# Nanobody variants against an abasic site processing protein

An aspartate on a helix, with a phenylalanine beside it, marks this site on the abasic site processing protein from Eubacteriales. The binder is a 122-residue nanobody. Nothing here is measured in a lab: every structure is computed, and every effect is judged from the predicted interface.

Target sequence, possibly one domain of the protein: MCGRYSLYTEEQDKEIMRIIKSLDERYPGNEMKKGEIYPTNTAPVICRMDGEIRPELSTWGFPRFGAAKGVIINARSESAEERPMFRKSLHGRRCAVPSTGFFEWTQQGEKIKYRFNLPDSRVLYMAGIYNEFKDENRFVILTTGANHSIADVHNRMPVILTERNVEDWITSEDFALAYIQTVMPALRRELAGQTVK

Starting nanobody: QLQLVESGGGLVQPGGSLRLSCEASGFPISTKSMGWYRQAPGKQRELVAFITSSGNILYADSVKGRFTISRDNAKNTVYLQMNSLRPEDTAIYYCATFVRNEARGEPKEKYWGKGTPVTVSS

Predicted starting complex, target first:
């Protein structure tokens, strides 16, 4: 289950840098996290506000009810429409979560950390949904069954948006409900545990 | 009053082709997303192809490269060109669009045609 992703700010990450600059200008002194993004961090999302698609800040994780600790960080795309916590957000509050890749660890043997990306892009958009809880905007990442490019590492993967699909994911309920039934693009992987400084 | 009428189904040999049509009435297809879905016996209805009002297209992986969705706004008709047909394409094919269900609040629901059967067998 995707529980960590990267938002690196390298010079060649032009789209990520544009998003960050836009948010810094709009929200001076914000608490946006960069580098490795963990649950409960505040991070950029792309969503529709007042008829405009733009970057916004949101905090990763929906609250749990009762005595349970922590947050809910993912929604299974196979059942999200049937879950009261997710249903309205799936239909009307979708976002794209920009990243420079997400992390997963091997589940057997030694835990090897990989970062997964698209082969053709420096930005990996993950499909998200958001809601407001006590004046806080929060998001979760949709997941689906792993495809061949990640299945040996983990049995789940994020729902991946290609750049051409981001706008329709955000703005079209019809498209979003169809898209989550498709197979995600193949990912490439790179070792993340020894070379990151 | 919305209506979707599928046609063009039938029996075809493996490797053959069929063109399905979905004629819509009660709304211009240019203003709505349109989709083709199919249901084989004992299976859940699954997405085959989808086209947004702006022309963005999705295909199920099982049909990519073989099937083509298109529309003709002047005829108010959505097509599914099915080439290189296989026995596993055997199903009832349904045309669909999304409509708002005011009794259920914000979420839209699919509106289905009656379906057209396709059988691929030697």
């Amino acid at each position: 289950m995707c529980g960590r992703y990267s938002l690196y700010t390298e010079e060649q990450d032009k789209e990520i840098m544009r998003i960050i600059k836009s948010l810094d200008e709009r929200y001076p002194g914000n608490e946006m996290k960069k580098g490795e993004i963990y649950p409960t961090n505040t991070a950029p999302v792309i969503c529709r506000m007042d008829g405009e698609i733009r970057p916004e800040l949101s905090t990763w994780g929906f609250p749990r009810f009762g005595a349970a600790k922590g947050v809910i960080i993912n929604a299974r795309s196979e059942s999200a429409e049937e879950r009261p916590m997710f249903r309205k957000s799936l239909h009307g509050r979708r976002c794209a979560v920009p990243s420079t890749g997400f992390f997963e660890w091997t589940q057997q043997g030694e835990k090897i950390k990989y970062r997964f990306n698209l082969p053709d892009s420096r930005v990996l958009y993950m499909a998200g949904i958001y809601n407001e809880f006590k004046d806080e905007n929060r998001f979760v990442i949709l997941t689906t069954g792993a495809n061949h490019s990640i299945a040996d590492v983990h049995n789940r993967m994020p729902v991946i948006l290609t750049e051409r699909n981001v706008e329709d994911w955000i703005t079209s309920e019809d498209f979003a409900l169809a898209y989550i039934q498709t197979v995600m693009p193949a990912l490439r992987r790179e070792l993340a545990g020894q070379t990151v400084k | 009053q919305l209506q979707l009428v599928e046609s063009g189904g039938g029996l075809v040999q493996p490797g053959g082709s069929l063109r399905l049509s979905c004629e819509a009435s009660g709304f211009p297809i240019s203003t709505k997303s349109m989709g083709w879905y199919r249901q084989a016996p004992g299976k859940q209805r699954e997405l085959v192809a989808f086209i947004t009002s702006s022309g963005n297209i999705l295909y199920a992986d099982s049909v990519k490269g073989r099937f083509t969705i298109s529309r003709d706004n002047a005829k108010n008709t959505v097509y599914l060109q099915m080439n290189s047909l296989r026995p596993e394409d055997t199903a009832i094919y349904y045309c669909a669009t999304f409509v708002r269900n005011e009794a259920r609040g914000e979420p839209k629901e699919k509106y289905w045609g009656k379906g057209t059967p396709v059988t691929v067998s030697s």

Numbering is sequential along each chain and follows no antibody scheme. At the start, the target's aspartate, D174, meets binder residues from all three CDR loops: S33, F50, F98 and K108. Each step makes replacements in the binder and compares the result with the reference, the best design so far.

## 1. N56Y/I57E

In CDR2, N56 hydrogen-bonds to target N165 and D168, while I57 has no steady partner. Does N56Y/I57E gain or lose affinity?

It loses a great deal of predicted affinity and is set aside. No reliable pose emerges. Tyrosine may crowd the site, or glutamate may be unwelcome near the target's acidic D168.

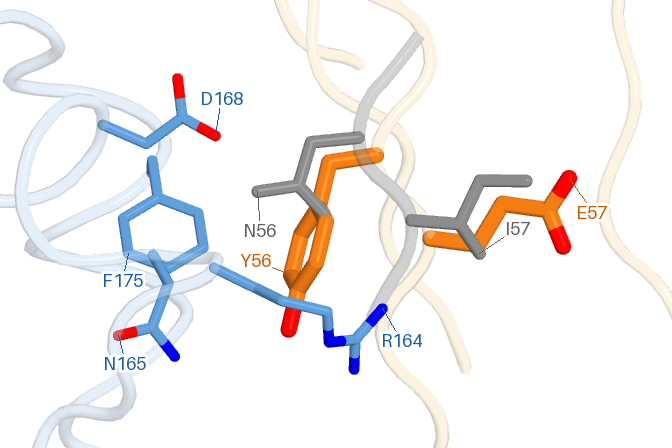
N56Y/I57E, with old side chains gray, new ones orange, and target R164, N165, D168 and F175 blue. In every panel, a dashed line is a polar contact in that particular model; the text counts only contacts that most of the models share.

## 2. P107A

P107 in CDR3 rests against target R87 and H91. What effect does P107A have on affinity?

Predicted affinity decreases, so proline stays. The variant cannot be placed with confidence. Proline restricts the backbone, and alanine may leave this loop too loose.

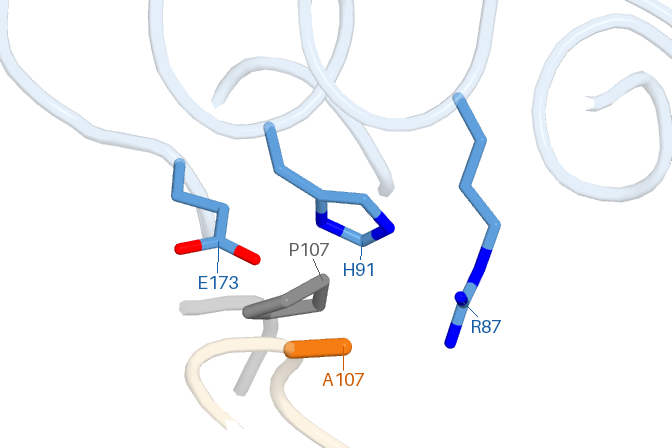
P107A near target R87, H91 and E173.

## 3. S33A/F50A/P107A

S33 in CDR1 hydrogen-bonds to target D174, F50 in CDR2 covers target D174, F175 and A178, and P107 meets target R87 and H91. What happens to binding with S33A/F50A/P107A?

Modelled binding decreases, and the reference stands. The pose is uncertain. Losing a hydroxyl and an aromatic ring could matter, but P107A already hurts alone, so their cost is unclear.

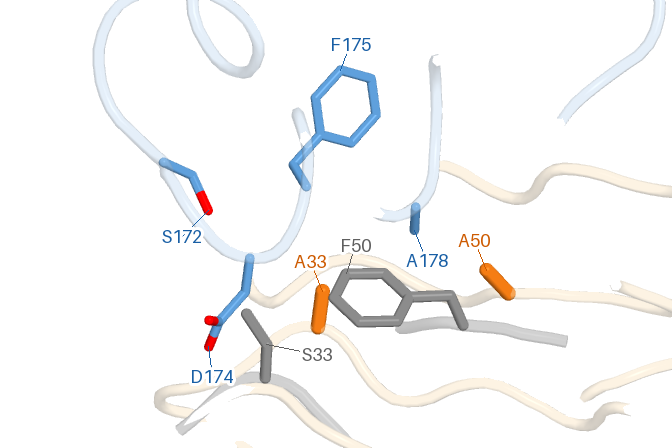
F50A and S33A with target S172, D174, F175 and A178.

## 4. N56S/L58I/F98M

N56 bonds to target N165 and D168, L58 in CDR2 lies against target F175, A178 and Y179, and F98 in CDR3 touches target D174 and L177. Would N56S/L58I/F98M be an upgrade?

Yes, a large predicted upgrade, and it becomes the reference. S56 keeps the bond to target D168 and also touches F175, while I58 and M98 retain their predecessors' partners.

Elsewhere, binder R100 gains a hydrogen bond to target H91, and P107 trades target H91 for E81. Binder F50 leaves target F175, and K108 loses a backbone bond to target E173. A smaller residue at 56 may let the binder seat better, though no single replacement can take the credit.

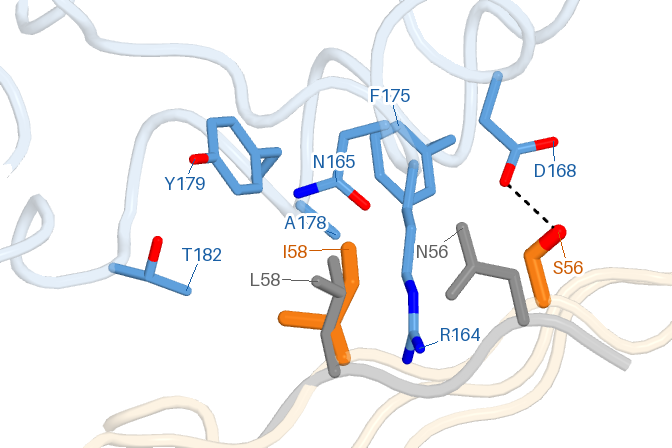
L58I and N56S among target R164, N165, D168, F175, A178, Y179 and T182.

## 5. G105W

G105 in CDR3 makes a backbone hydrogen bond to target R87. Does G105W show enhanced affinity over the reference?

No, predicted affinity is greatly diminished, and glycine is kept. No dependable arrangement is found. The loop may need a turn that only glycine makes easily, or may lack room for an indole.

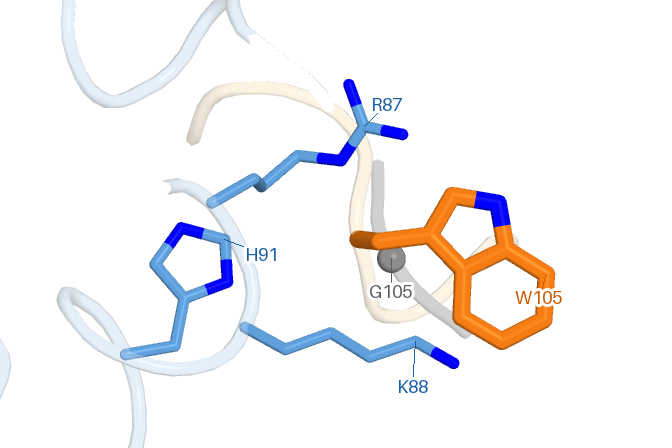
G105W beside target R87, K88 and H91.

## 6. E106G

E106 in CDR3 only grazes target H91. A colleague asks whether E106G binds more poorly or more strongly. What is your opinion?

It is predicted to bind far more strongly and becomes the reference. G106 also just grazes H91, so the contacts do not explain the gain. Added backbone freedom, or one less negative charge facing a site rich in acidic residues, may help.

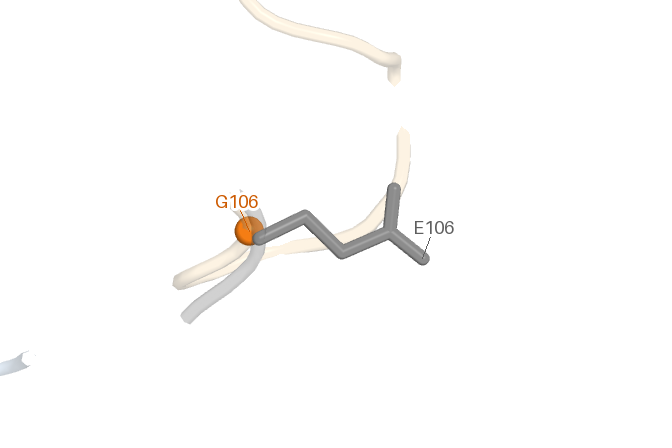
E106G, with no target residue close enough to draw.

## 7. S56H

S56 hydrogen-bonds to target D168 and touches F175. Does S56H lose or gain affinity?

It loses heavily in the prediction, so serine remains. H56 still bonds to target D168 and now presses against it, but gives up F175. Keeping the hydrogen bond is apparently not enough when the side chain is this bulky.

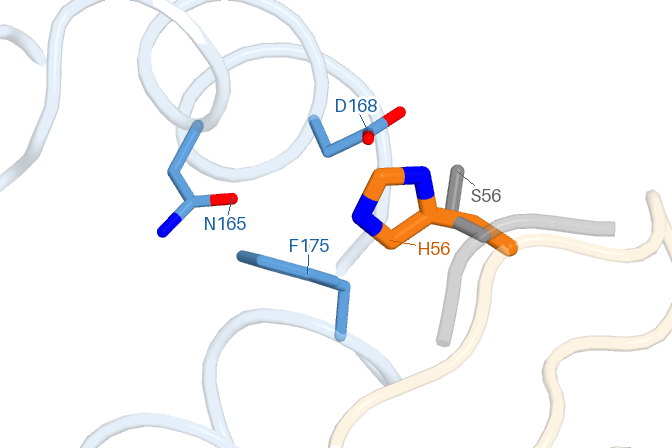
S56H with target N165, D168 and F175.

## 8. I57T/M98Y/P107L

I57 makes no lasting contact, M98 lies on target D174 and L177, and P107 rests on target E81. How does I57T/M98Y/P107L affect affinity?

Computed affinity decreases, and none of these is kept. T57 stays out of contact, Y98 keeps the same partners, and L107 adds target R87, while binder S56 slips off target F175. Lost loop rigidity would fit P107A, but the other replacements may contribute.

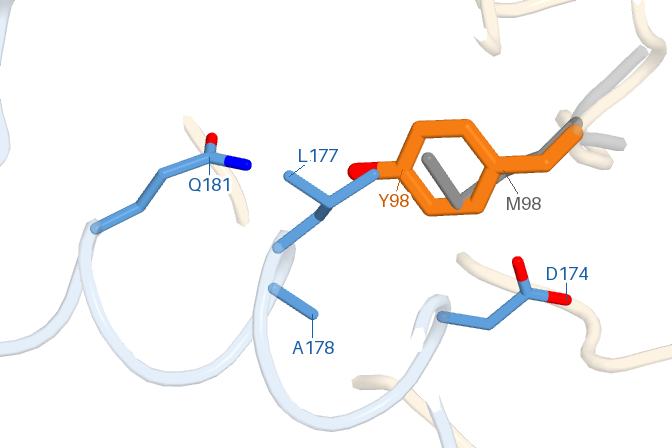
M98Y against target D174, L177, A178 and Q181.

## 9. M98F/K110L

M98 contacts target D174 and L177, and K110 in CDR3 brushes target Q181. If M98F/K110L goes in, what happens to binding?

Predicted binding increases, and both replacements carry forward. Each position keeps its partners, but the binder's framework Y37 now touches target Q181 and hydrogen-bonds to it. The restored phenylalanine may fill its space better, or leucine may let Y37 approach; this step cannot separate the two.

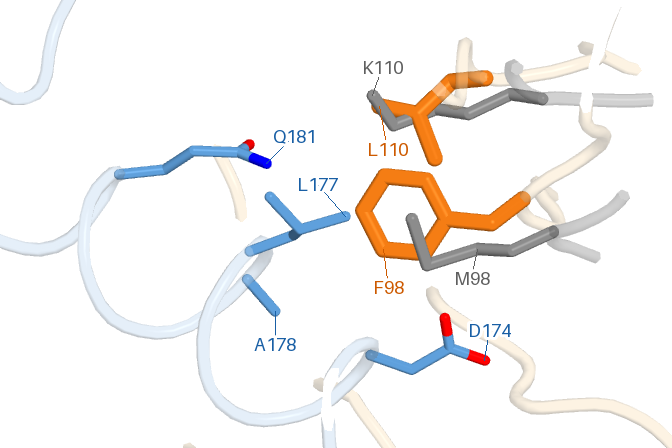
M98F/K110L with target D174, L177, A178 and Q181.

## 10. S33Y/G106L

S33 touches and hydrogen-bonds to target D174, and G106 skims target H91. Suppose someone swaps in S33Y/G106L. Is that an upgrade?

No, it is a large predicted downgrade and is dropped. Y33 touches target D174 and A178 without the hydrogen bond, and L106 still only skims H91. Binder F50 shifts from target D174 to F175, while framework Y37 and L47 lose their packing against target Q181 and A178, respectively. Tyrosine plausibly wedges the core apart, although losing glycine may also cost something.

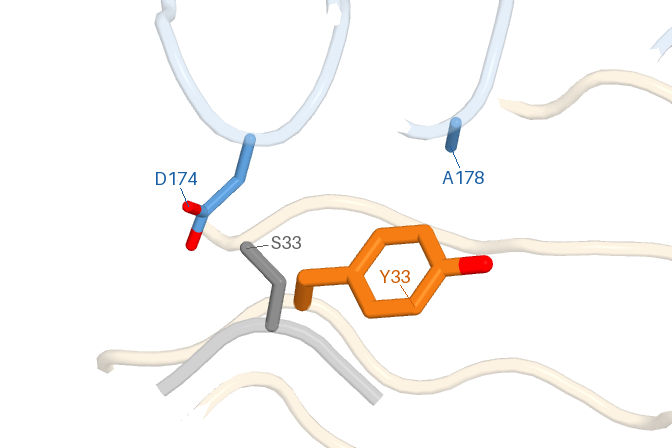
S33Y beside target D174 and A178.

## 11. S56F

S56 still bonds to target D168 and leans on F175. Is affinity enhanced by S56F?

No, modelled affinity is sharply diminished, and the reference holds. F56 lies against target D168 with neither the bond nor the F175 contact. A nonpolar ring suits a carboxylate poorly, and the histidine and tyrosine variants also suggest a size limit here.

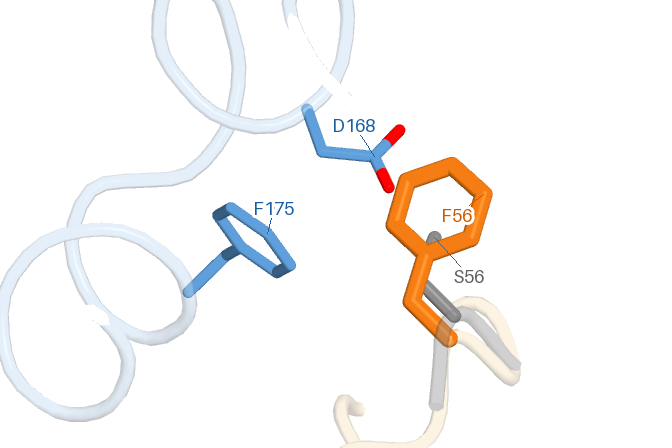
S56F next to target D168 and F175.

## 12. S33K/G105D

S33 bonds to target D174, and G105 now makes only glancing contact with target R87 and H91. A colleague wonders how S33K/G105D compares with the reference. What would you say?

It is predicted to bind far more poorly and is discarded. There is no trustworthy pose to inspect. Lysine complements aspartate in charge but may be too long for this spot, and replacing G105 may distort the loop.

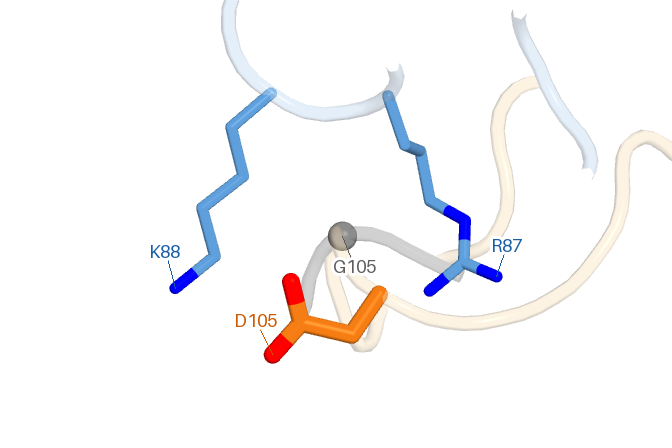
G105D, laid onto the reference pose, near target R87 and K88.

## 13. T52F/I58V

In CDR2, T52 touches target F175, and I58 spans target F175, A178 and Y179. Is affinity gained or lost with T52F/I58V?

Predicted affinity is lost, so neither is adopted. F52 reaches target D174, F175 and A178, while V58 keeps F175 but exchanges A178 and Y179 for T182. Binder L47 and D61 pick up target Q181 and V183, yet F50 leaves target D174 and S56 leaves target F175. The new contacts seem to come at the expense of a better central fit.

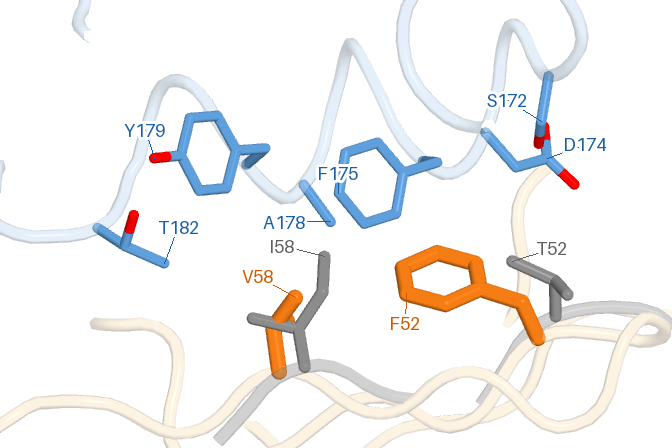
I58V and T52F among target S172, D174, F175, A178, Y179 and T182.

## 14. S30R/F98Y/P107L

S30 in CDR1 has no consistent partner, F98 sits on target D174 and L177, and P107 meets target E81. What is the effect of S30R/F98Y/P107L?

Expected affinity decreases, leaving the reference unchanged. R30 finds no partner, Y98 keeps the same neighbours, and L107 adds target R87. The contacts offer no clear cause. Step 8 also contains Y98 and L107, which casts suspicion on one or both.

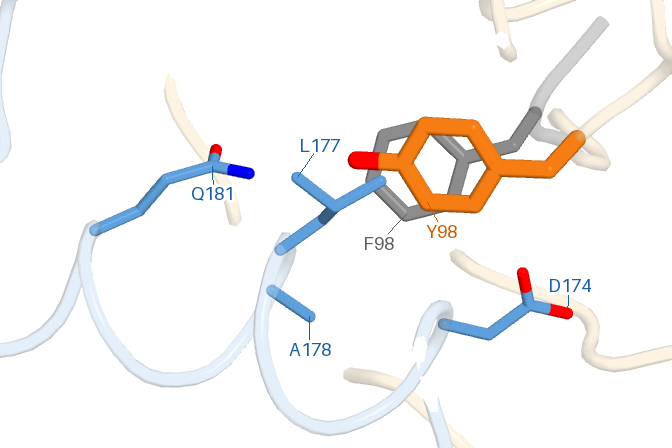
F98Y with target D174, L177, A178 and Q181.

## 15. L110I

L110 lightly touches target Q181. What happens to binding on introducing L110I?

Predicted binding stays about level, and leucine is retained. I110 touches Q181 just as lightly, so this edge position seems indifferent to where the side chain branches.

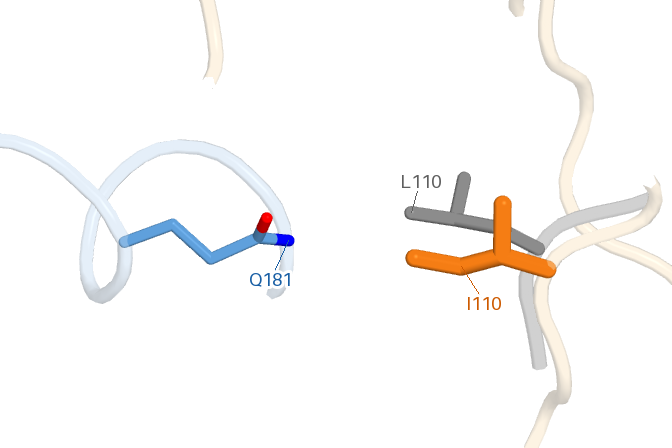
L110I near target Q181.

## 16. F50N/F98L/R100K

F50 covers target D174 and A178, F98 covers target D174 and L177, and R100 in CDR3 now forms a salt bridge with target E173. Would swapping in F50N/F98L/R100K be an upgrade?

No, it is a steep predicted downgrade and is not kept. The binder finds no convincing placement. Removing both rings around target D174 probably hollows out the core, and lysine may not reproduce arginine's geometry, but the individual costs are unknown.

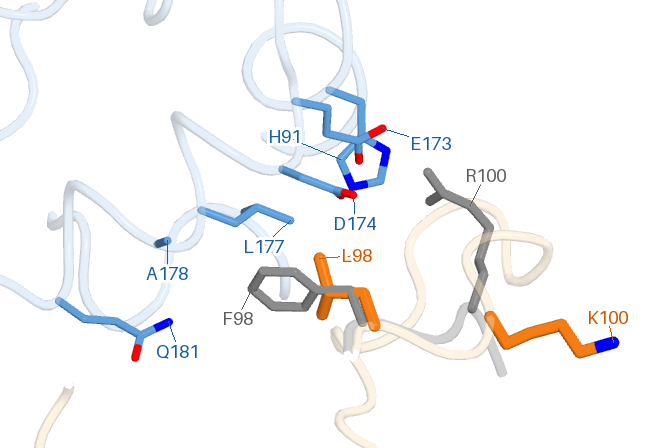
F98L and R100K, laid onto the reference pose, with target H91, E173, D174, L177, A178 and Q181.

## 17. F98W

F98 rests against target D174 and L177. Does F98W enhance affinity?

No, computed affinity is diminished, so phenylalanine stays. W98 keeps both partners and adds a hydrogen bond to the backbone of D174, but binder S56 loses target F175. The larger ring may shift the binder enough to outweigh the new bond.

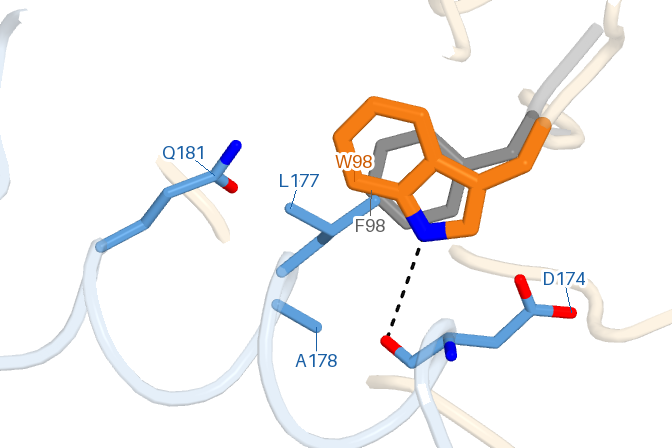
F98W against target D174, L177, A178 and Q181.

## 18. S33N/F50Y

S33 hydrogen-bonds to target D174, and F50 lies over target D174 and A178. A colleague asks whether S33N/F50Y binds more strongly or more poorly. What is your view?

It is predicted to bind far more poorly, and the reference stands. Its pose is unresolved. Both side chains grow only a little, which suggests scant spare room around target D174, though either could be responsible.

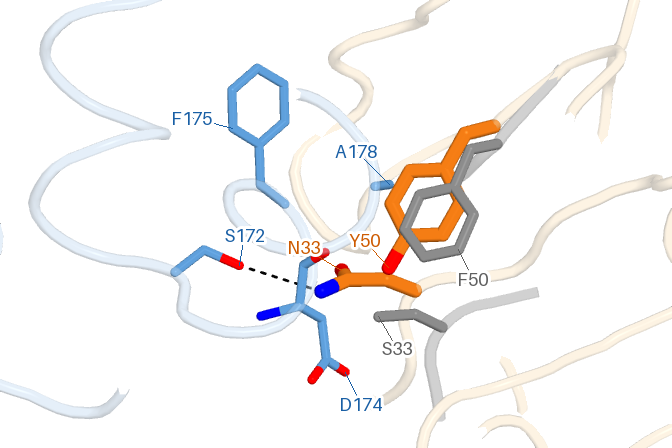
F50Y and S33N with target S172, D174, F175 and A178.

## What this target wants

The best design is that of step 9. It differs from the start by N56S/L58I/E106G/K110L and is predicted to bind far better, with a confidently modelled interface.

Final nanobody: QLQLVESGGGLVQPGGSLRLSCEASGFPISTKSMGWYRQAPGKQRELVAFITSSGSIIYADSVKGRFTISRDNAKNTVYLQMNSLRPEDTAIYYCATFVRNEARGGPKELYWGKGTPVTVSS

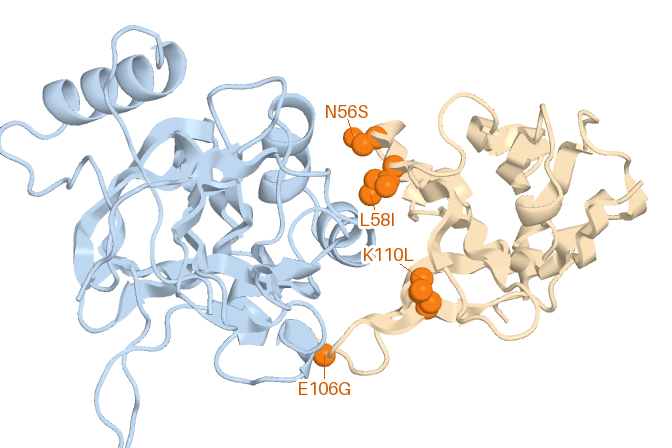
The whole final complex, with the target pale blue, the binder pale orange and side chains that differ from the start as orange spheres.

The predictions favor a close fit around target D174: a small hydrogen-bonding serine at binder position 33, phenylalanines at 50 and 98, and a salt bridge from K108. Next to these, binder T52, S56 and I58 gather around target F175. Position 56 does best with a small polar side chain that bonds to target D168, and the branched, nonpolar I58 extends to target A178 and Y179.

Around this core, binder R100 pairs with target E173, and framework Y37 and L47 meet target Q181 and A178. In CDR3, the predictions favor glycines at 105 and 106, proline at 107, and either leucine or isoleucine at 110.

They disfavor rings at 56, tryptophan at 98 or 105, and alanine at 107. Every variant that enlarges S33 or replaces F50 also fares worse, although always alongside other replacements. An added contact or hydrogen bond is no assurance of a predicted gain, especially when it disturbs the packing around target D174 and F175.